# Minibinder replacements against a Paenibacillus Mrr-like protein

The target was a Paenibacillus restriction system protein containing an Mrr-like N-terminal domain, possibly represented here by a single domain.

Target sequence: MLTKHDLSNFIIECIKQNDGKATVLEVSKYIWSNYEKELRSSGDLFYTWQYVYRWQATELRNKGILKKHDKSRYWELSETYFPNDNLIC

Starting binder, 80 residues: HNKYSAKELKQMIKDMIKDLKKMMEDVDDEEMKELIASDIFMLNILLKQGLVTAKLVKILKKLFKELYKFYLKKKKEKQQ

Here is the predicted structure of the unmutated complex.
């Protein structure tokens, strides 16, 4: 049974697979194509997941996990989520 | 209990898709276009798979009204 926190993880998964950025449509297609069966057995989340994951993306932006890009069509992971060993070396 | 037949519920979803397509044509904001496209994508899946229930339509109507309010706000801002 999936929760809103699972959707947060799926956003991150999708963006990682898309080389650090993905559109809302790409995230929607990713979640549906990979987790459709799990969504069908998740109660009310099956009806609302399209809007729930968008709220989770806002929370991820507030936490600094996603970049705050208000004009971009892409959702992007921030550099703080991908700690870069080159910054240390 | 449900006031609407399965045929009427499907028509409500089809009407939402039609309205969303008109909104997408009228919007220049690329993020909003992606939000609208994502909604259309999912509504078409629900129609094709026969997953339209009264509970779903009730939830979607509420969420559509919120999106429509943002659309109208942006449309007024462009008329300056």
């Amino acid at each position: 049974m999936l929760t809103k926190h699972d959707l947060s993880n799926f956003i991150i998964e999708c963006i990682k697979q898309n080389d650090g950025k993905a559109t809302v449509l790409e995230v929607s297609k990713y979640i549906w194509s990979n987790y459709e069966k799990e969504l069908r057995s998740s109660g009310d989340l099956f009806y609302t997941w399209q809007y729930v994951y968008r709220w989770q993306a806002t929370e991820l932006r507030n936490k600094g996990i996603l970049k705050k890009h208000d004009k971009s069509r892409y959702w992007e992971l921030s550099e703080t989520y991908f700690p870069n060993d080159n910054l240390i070396c | 209990h449900n006031k609407y037949s399965a045929k009427e519920l499907k028509q409500m979803i089809k009407d939402m898709i039609k309205d969303l397509k008109k909104m997408m044509e009228d919007v220049d904001d690329e993020e909003m276009k992606e939000l609208i496209a994502s909604d259309i994508f999912m509504l078409n899946i629900l129609l094709k798979q026969g997953l339209v229930t009264a509970k779903l339509v009730k939830i979607l109507k509420k969420l559509f009204k919120e999106l429509y309010k943002f659309y109208l706000k942006k449309k007024k801002e462009k008329q300056q």

The target's site was mostly helical. It offered aliphatic V24 and L25, aromatic W32, F46, Y47, W49 and Y51, and charged groups including D44, R54, R61 and the loop residue R73. The binder met it mainly through its second and third helices.

All structures and binding effects described here were computed, not observed. Each round altered the best design so far, called the parent.

## Round 1: S38Y + I45V

S38->Y + I45->V was predicted to bind far worse. In the binder's second helix, S38 had hydrogen-bonded to target S28, Q50 and R54, while I45 lay against target W32. Tyrosine may have crowded a tight spot, but the variant had no reliable pose to inspect. The parent stayed.

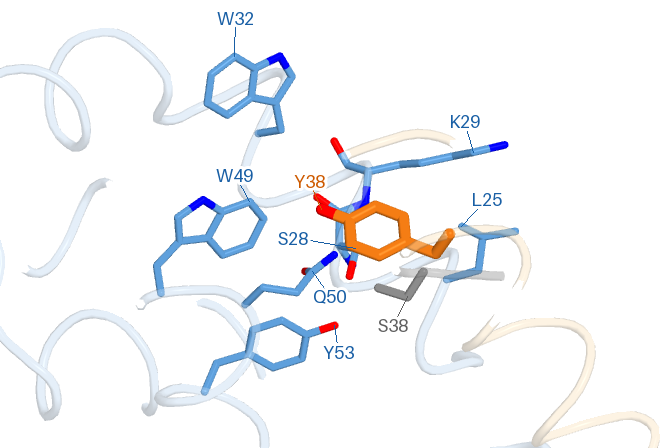
S38->Y, overlaid on the parent's pose near target L25, S28 and Q50, with the old side chain gray, the new orange and target residues blue. Each close-up shows one of several predicted models, with close polar atoms joined by dashes; only those that persist from model to model count as bonds in the text.

## Round 2: E30V + E31Y + D39I + L56G

E30->V + E31->Y + D39->I + L56->G came out behind in the prediction and was dropped. Isoleucine could not keep D39's salt bridge to target R54, and glycine removed the side chain resting on target Y47. Either loss could have mattered, but the pose was too uncertain to tell.

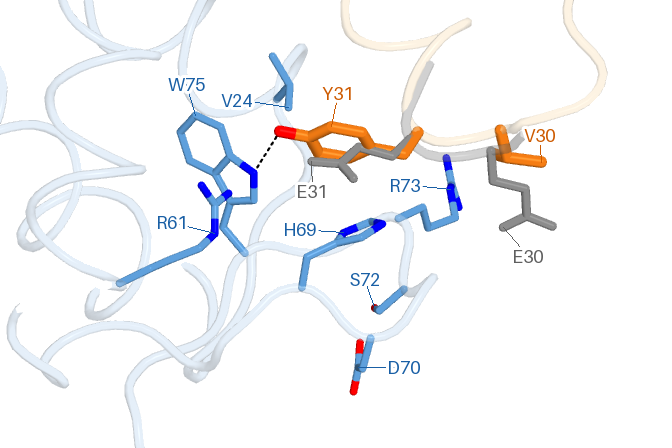
E31->Y and E30->V with target R61, R73 and W75.

## Round 3: T53L + K55D

The model judged T53->L + K55->D much less likely to bind, and both were discarded. Binder T53, in a loop, had only grazed target Y47, whereas K55 in the third helix had paired with target D44. Aspartate there would plausibly repel that partner, although no dependable pose emerged.

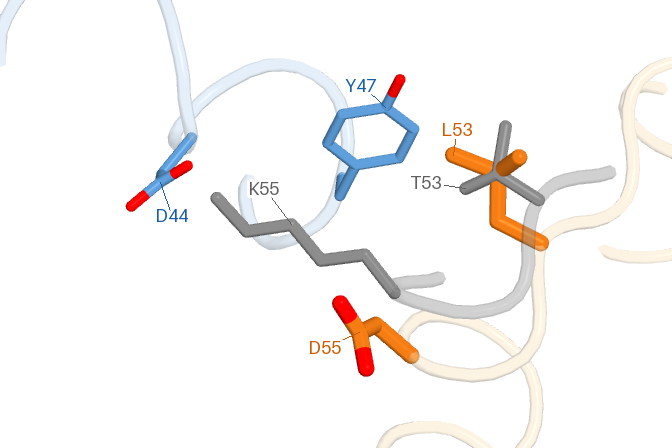
K55->D and T53->L with target D44 and Y47.

## Round 4: F41Q + L63M

F41->Q + L63->M scored far below the parent in the prediction. Binder F41 had covered target L25, S28 and K29, and L63 had touched target Y51. Trading a ring for a polar amide probably sacrificed hydrophobic packing, but the variant could not be placed with confidence. Neither was kept.

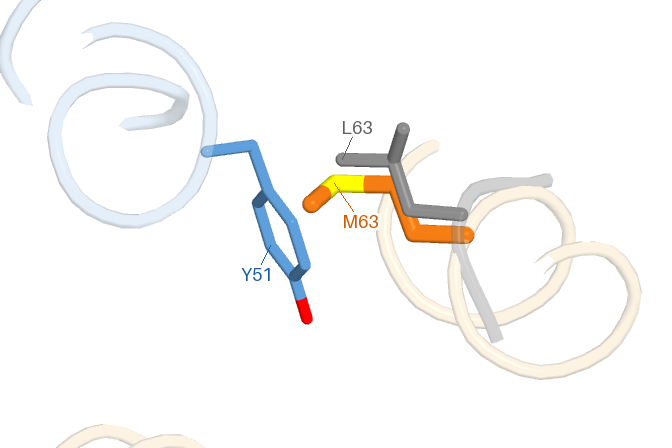
L63->M, overlaid on the parent's pose beside target Y51.

## Round 5: L35I

L35->I was predicted to be helpful and became the parent. Like leucine, isoleucine packed against target V24 and R54, though the backbone hydrogen bond to R54 disappeared. Nearby, binder E31 gained a hydrogen bond to target W75, and E34 reached V24. Branching closer to the backbone may have seated this stretch of helix more favorably.

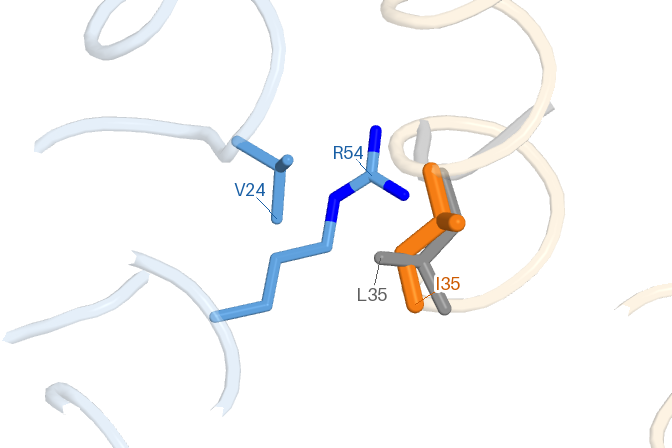
L35->I with target V24 and R54.

## Round 6: D29E + L63R

D29->E + L63->R was predicted to bind worse and was set aside. Binder loop position 29 stayed peripheral, and arginine still leaned on target Y51. Elsewhere, binder E31 gained contact with target H69, while S38 lost its backbone hydrogen bond to target Q50 and F41 left target S28. Those central losses may have outweighed the gain.

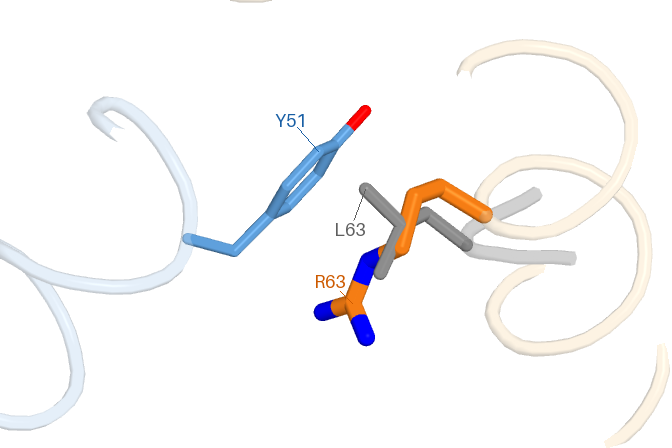
L63->R beside target Y51.

## Round 7: E31M

E31->M came out about level in the prediction, so the parent stayed. Glutamate's salt bridge to target R61 and hydrogen bond to target W75 gave way to methionine packing on target R73, Y74 and W75. Polar and nonpolar contacts seemed roughly interchangeable here.

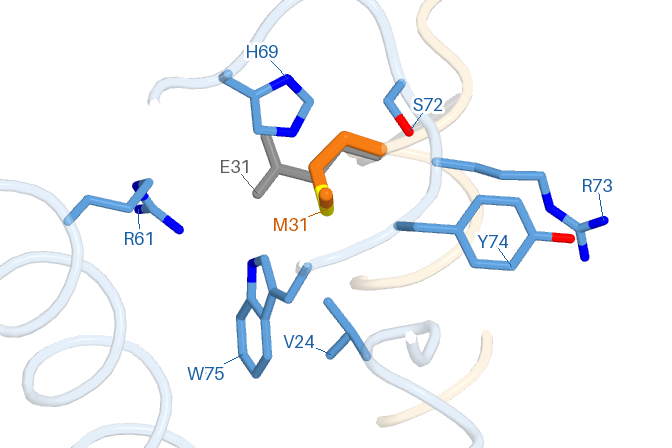
E31->M with target R61, R73, Y74 and W75.

## Round 8: M42Y + L43Y

By the model, M42->Y + L43->Y was much more likely to bind, and both were carried forward. Binder Y42 preserved methionine's packing against target W32, W49 and Q50, and added hydrogen bonds to W49 and the backbone of target F46. A ring tipped with a hydroxyl suits an aromatic patch with polar atoms within reach. Position 43 had no lasting target contact before or after, making Y42 the likelier contributor, though it was not tested alone.

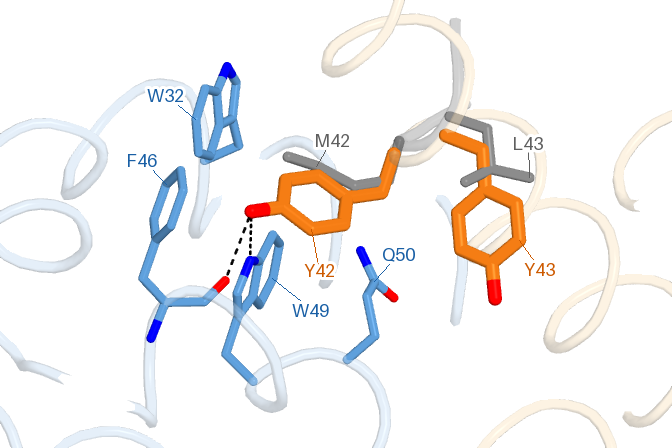
M42->Y and L43->Y with target W32, F46, W49 and Q50.

## Round 9: E25K + E30Q + L56S + K78A

E25->K + E30->Q + L56->S + K78->A came out ahead in the prediction and became the parent. Binder Q30 and S56 still touched target R73 and Y47, respectively, and position 25 in the first helix stayed off the interface. Alanine removed a positive charge near target K71, possibly easing repulsion, but that replacement's share could not be separated from the others.

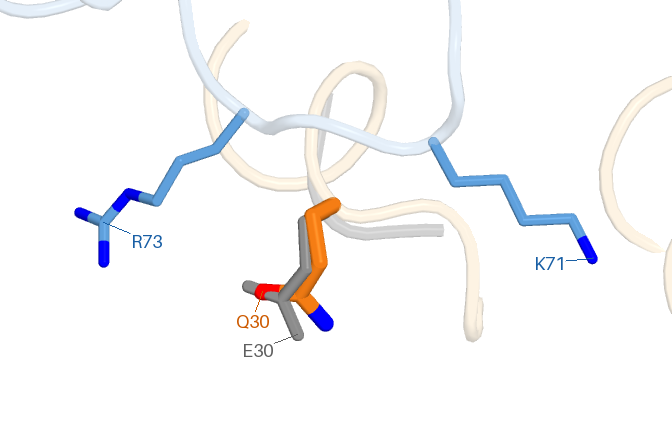
E30->Q with target K71 and R73.

## Round 10: S38A + F41W

S38->A + F41->W was predicted to bind better, and the pair was adopted. Binder A38 gave up serine's hydrogen bonds to target S28 and Y53, instead touching target L25 and bonding through the backbone to Q50. W41 kept phenylalanine's contacts with target L25, S28, K29 and W32 and extended to W49. Binder D39 also gained a hydrogen bond to Q50. The small and large side chains, a helical turn apart, may have complemented each other.

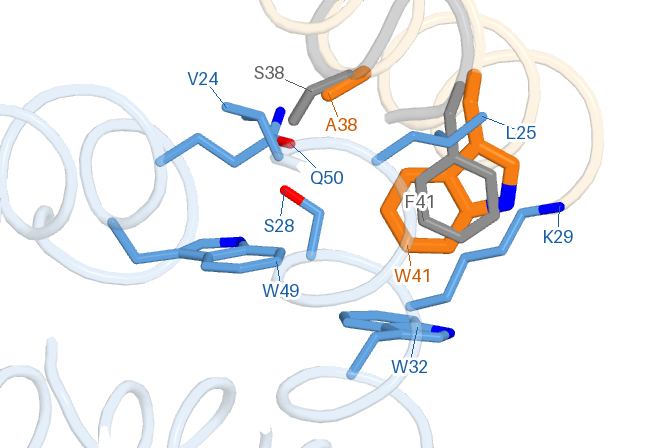
F41->W and S38->A with target L25, S28, W32, W49 and Q50.

## Round 11: F70V

F70->V was predicted to be harmless but brought no gain, and was not kept. Valine lost the ring's contact with target W55, and binder E66 left target Y51. This end of the third helix apparently contributed little.

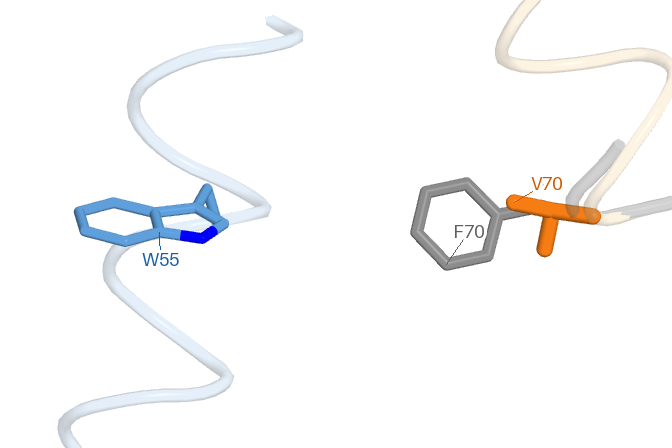
F70->V beside target W55.

## Round 12: A37L + A38Y

The prediction put A37->L + A38->Y behind the parent, which stayed. Binder L37 made no stable contact, while Y38 spread across target L25, S28, K29, W49 and Q50. However, the salt bridges from binder E31 to target R61 and from D39 to target R54 broke. The ring may have won its contacts by displacing the helix.

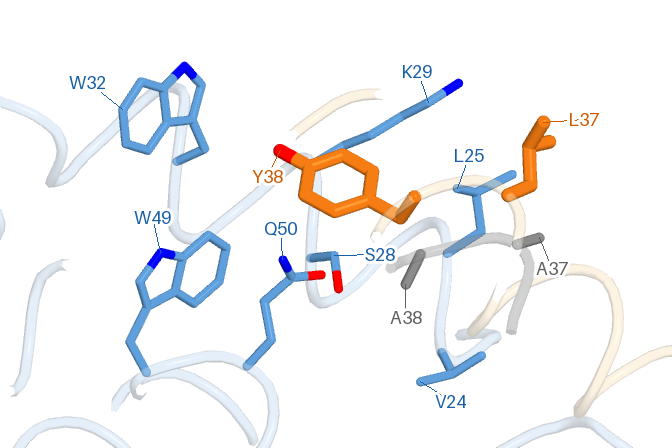
A38->Y and A37->L with target L25, S28, K29, W49 and Q50.

## Round 13: Q30H + E34N + I59M + L63M

Q30->H + E34->N + I59->M + L63->M was less likely to bind, by the model, and was dropped. Binder positions 30, 59 and 63 kept their partners. The shorter, neutral N34 still hydrogen-bonded to target T23 and added a bond to target L25's backbone, but lost the salt bridge to target R73, a plausible cost.

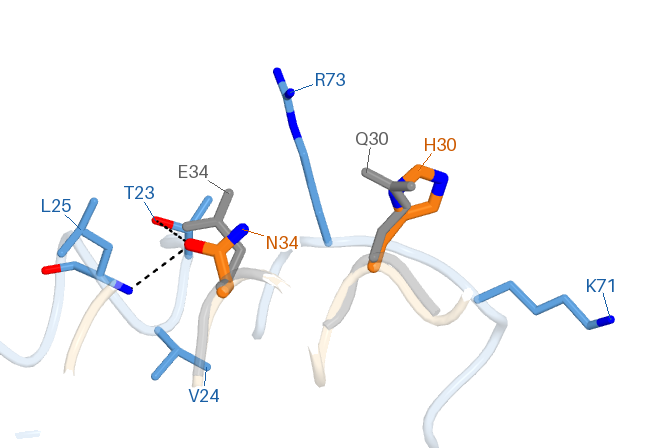
E34->N and Q30->H with target T23, L25 and R73.

## Round 14: D29E + L46Y + L51K + F70W

D29->E + L46->Y + L51->K + F70->W was predicted to be very harmful, and none was retained. Binder Y46 still met target F46 and Y47, but E29, K51 and W70 made no persistent contact. Binder L51, in a loop, had packed against F46 and made a backbone hydrogen bond to Y47. Losing that anchor may have mattered most, given how little leaving target W55 cost in round 11.

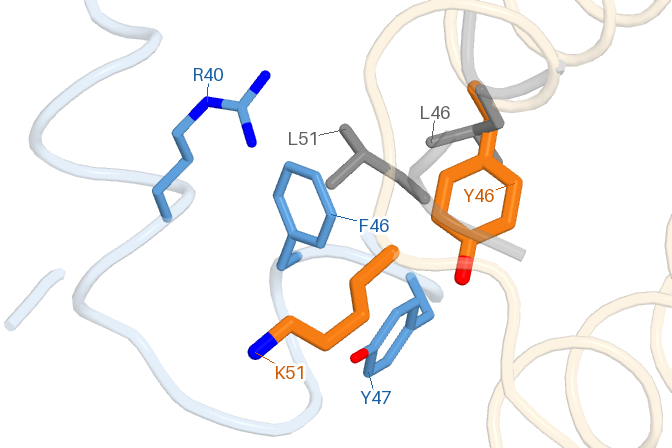
L46->Y and L51->K with target R40, F46 and Y47.

## Round 15: I35H

I35->H scored below the parent in the prediction and was discarded. Histidine kept the packing on target V24 and R54, reached W75 and added hydrogen bonds to R54. The contacts did not explain the decline, though burying a polar ring may have been costly.

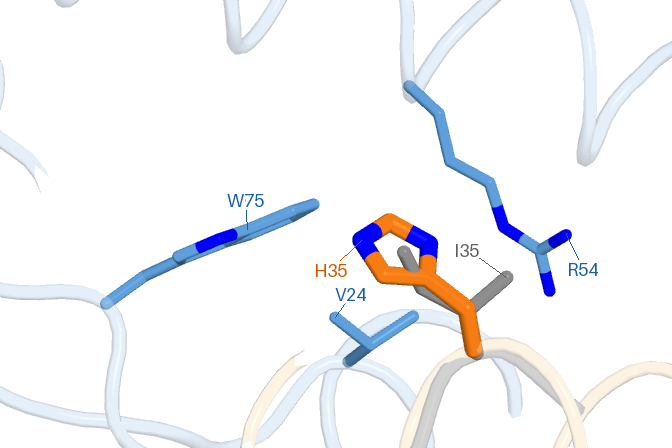
I35->H with target V24, R54 and W75.

## Round 16: A38Y + W41S + Y42W + L46F

A38->Y + W41->S + Y42->W + L46->F was predicted to bind far worse, leaving the parent in place. The binder lost W41's broad ring and the Y42 hydroxyl beside target W49, while position 38 again became bulky. With no trustworthy pose, the causes remained unresolved.

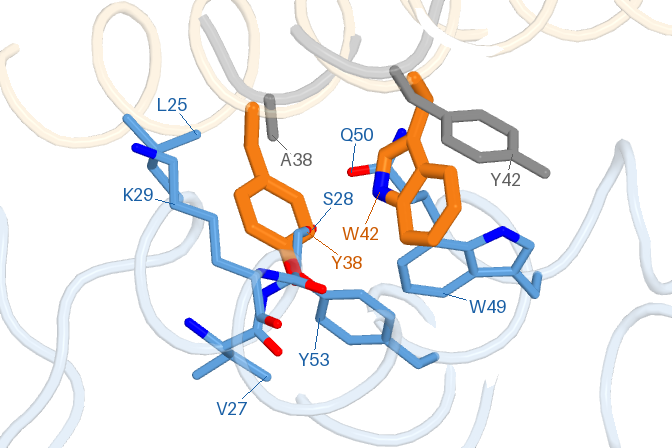
Y42->W and A38->Y, overlaid on the parent's pose near target L25, S28, W49 and Q50.

## The final design

The best design came from round 10 and carried E25->K + E30->Q + L35->I + S38->A + F41->W + M42->Y + L43->Y + L56->S + K78->A. It was predicted to bind far better than the start, with a confidently modelled interface.

Final sequence: HNKYSAKELKQMIKDMIKDLKKMMKDVDDQEMKEIIAADIWYYNILLKQGLVTAKSVKILKKLFKELYKFYLKKKKEAQQ

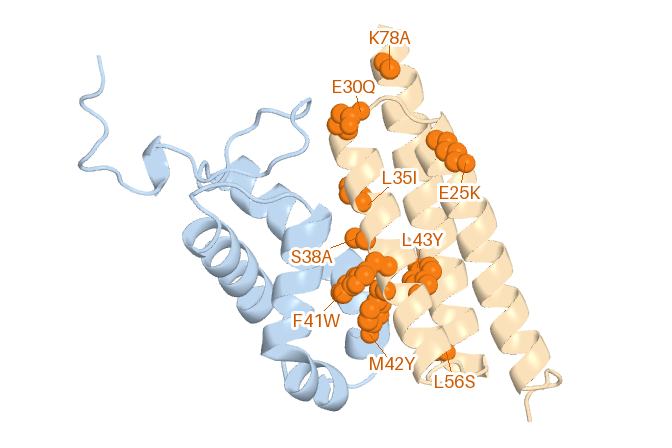
The final complex, with the target pale blue, the binder pale orange and side chains differing from the start as orange spheres.

## What this target wants

The predictions favored an aromatic core on the binder's second helix: tryptophan at 41 and tyrosine at 42, both against target W32 and W49. Beside it, they favored a small residue at 38 and isoleucine at 35, over target V24 and R54.

Around that core, the favored designs kept binder L46 and L51 against target F46, and paired binder E34 with target R73, D39 with target R54, and K55 with target D44. Binder positions 31 and 70 each tolerated a nonpolar replacement.

The predictions argued against histidine at binder position 35 and, less directly because other replacements came along, against tyrosine at 38, polar residues at 41, lysine at 51 and disruption of those three charge pairs. Additional contacts alone did not ensure better predicted binding.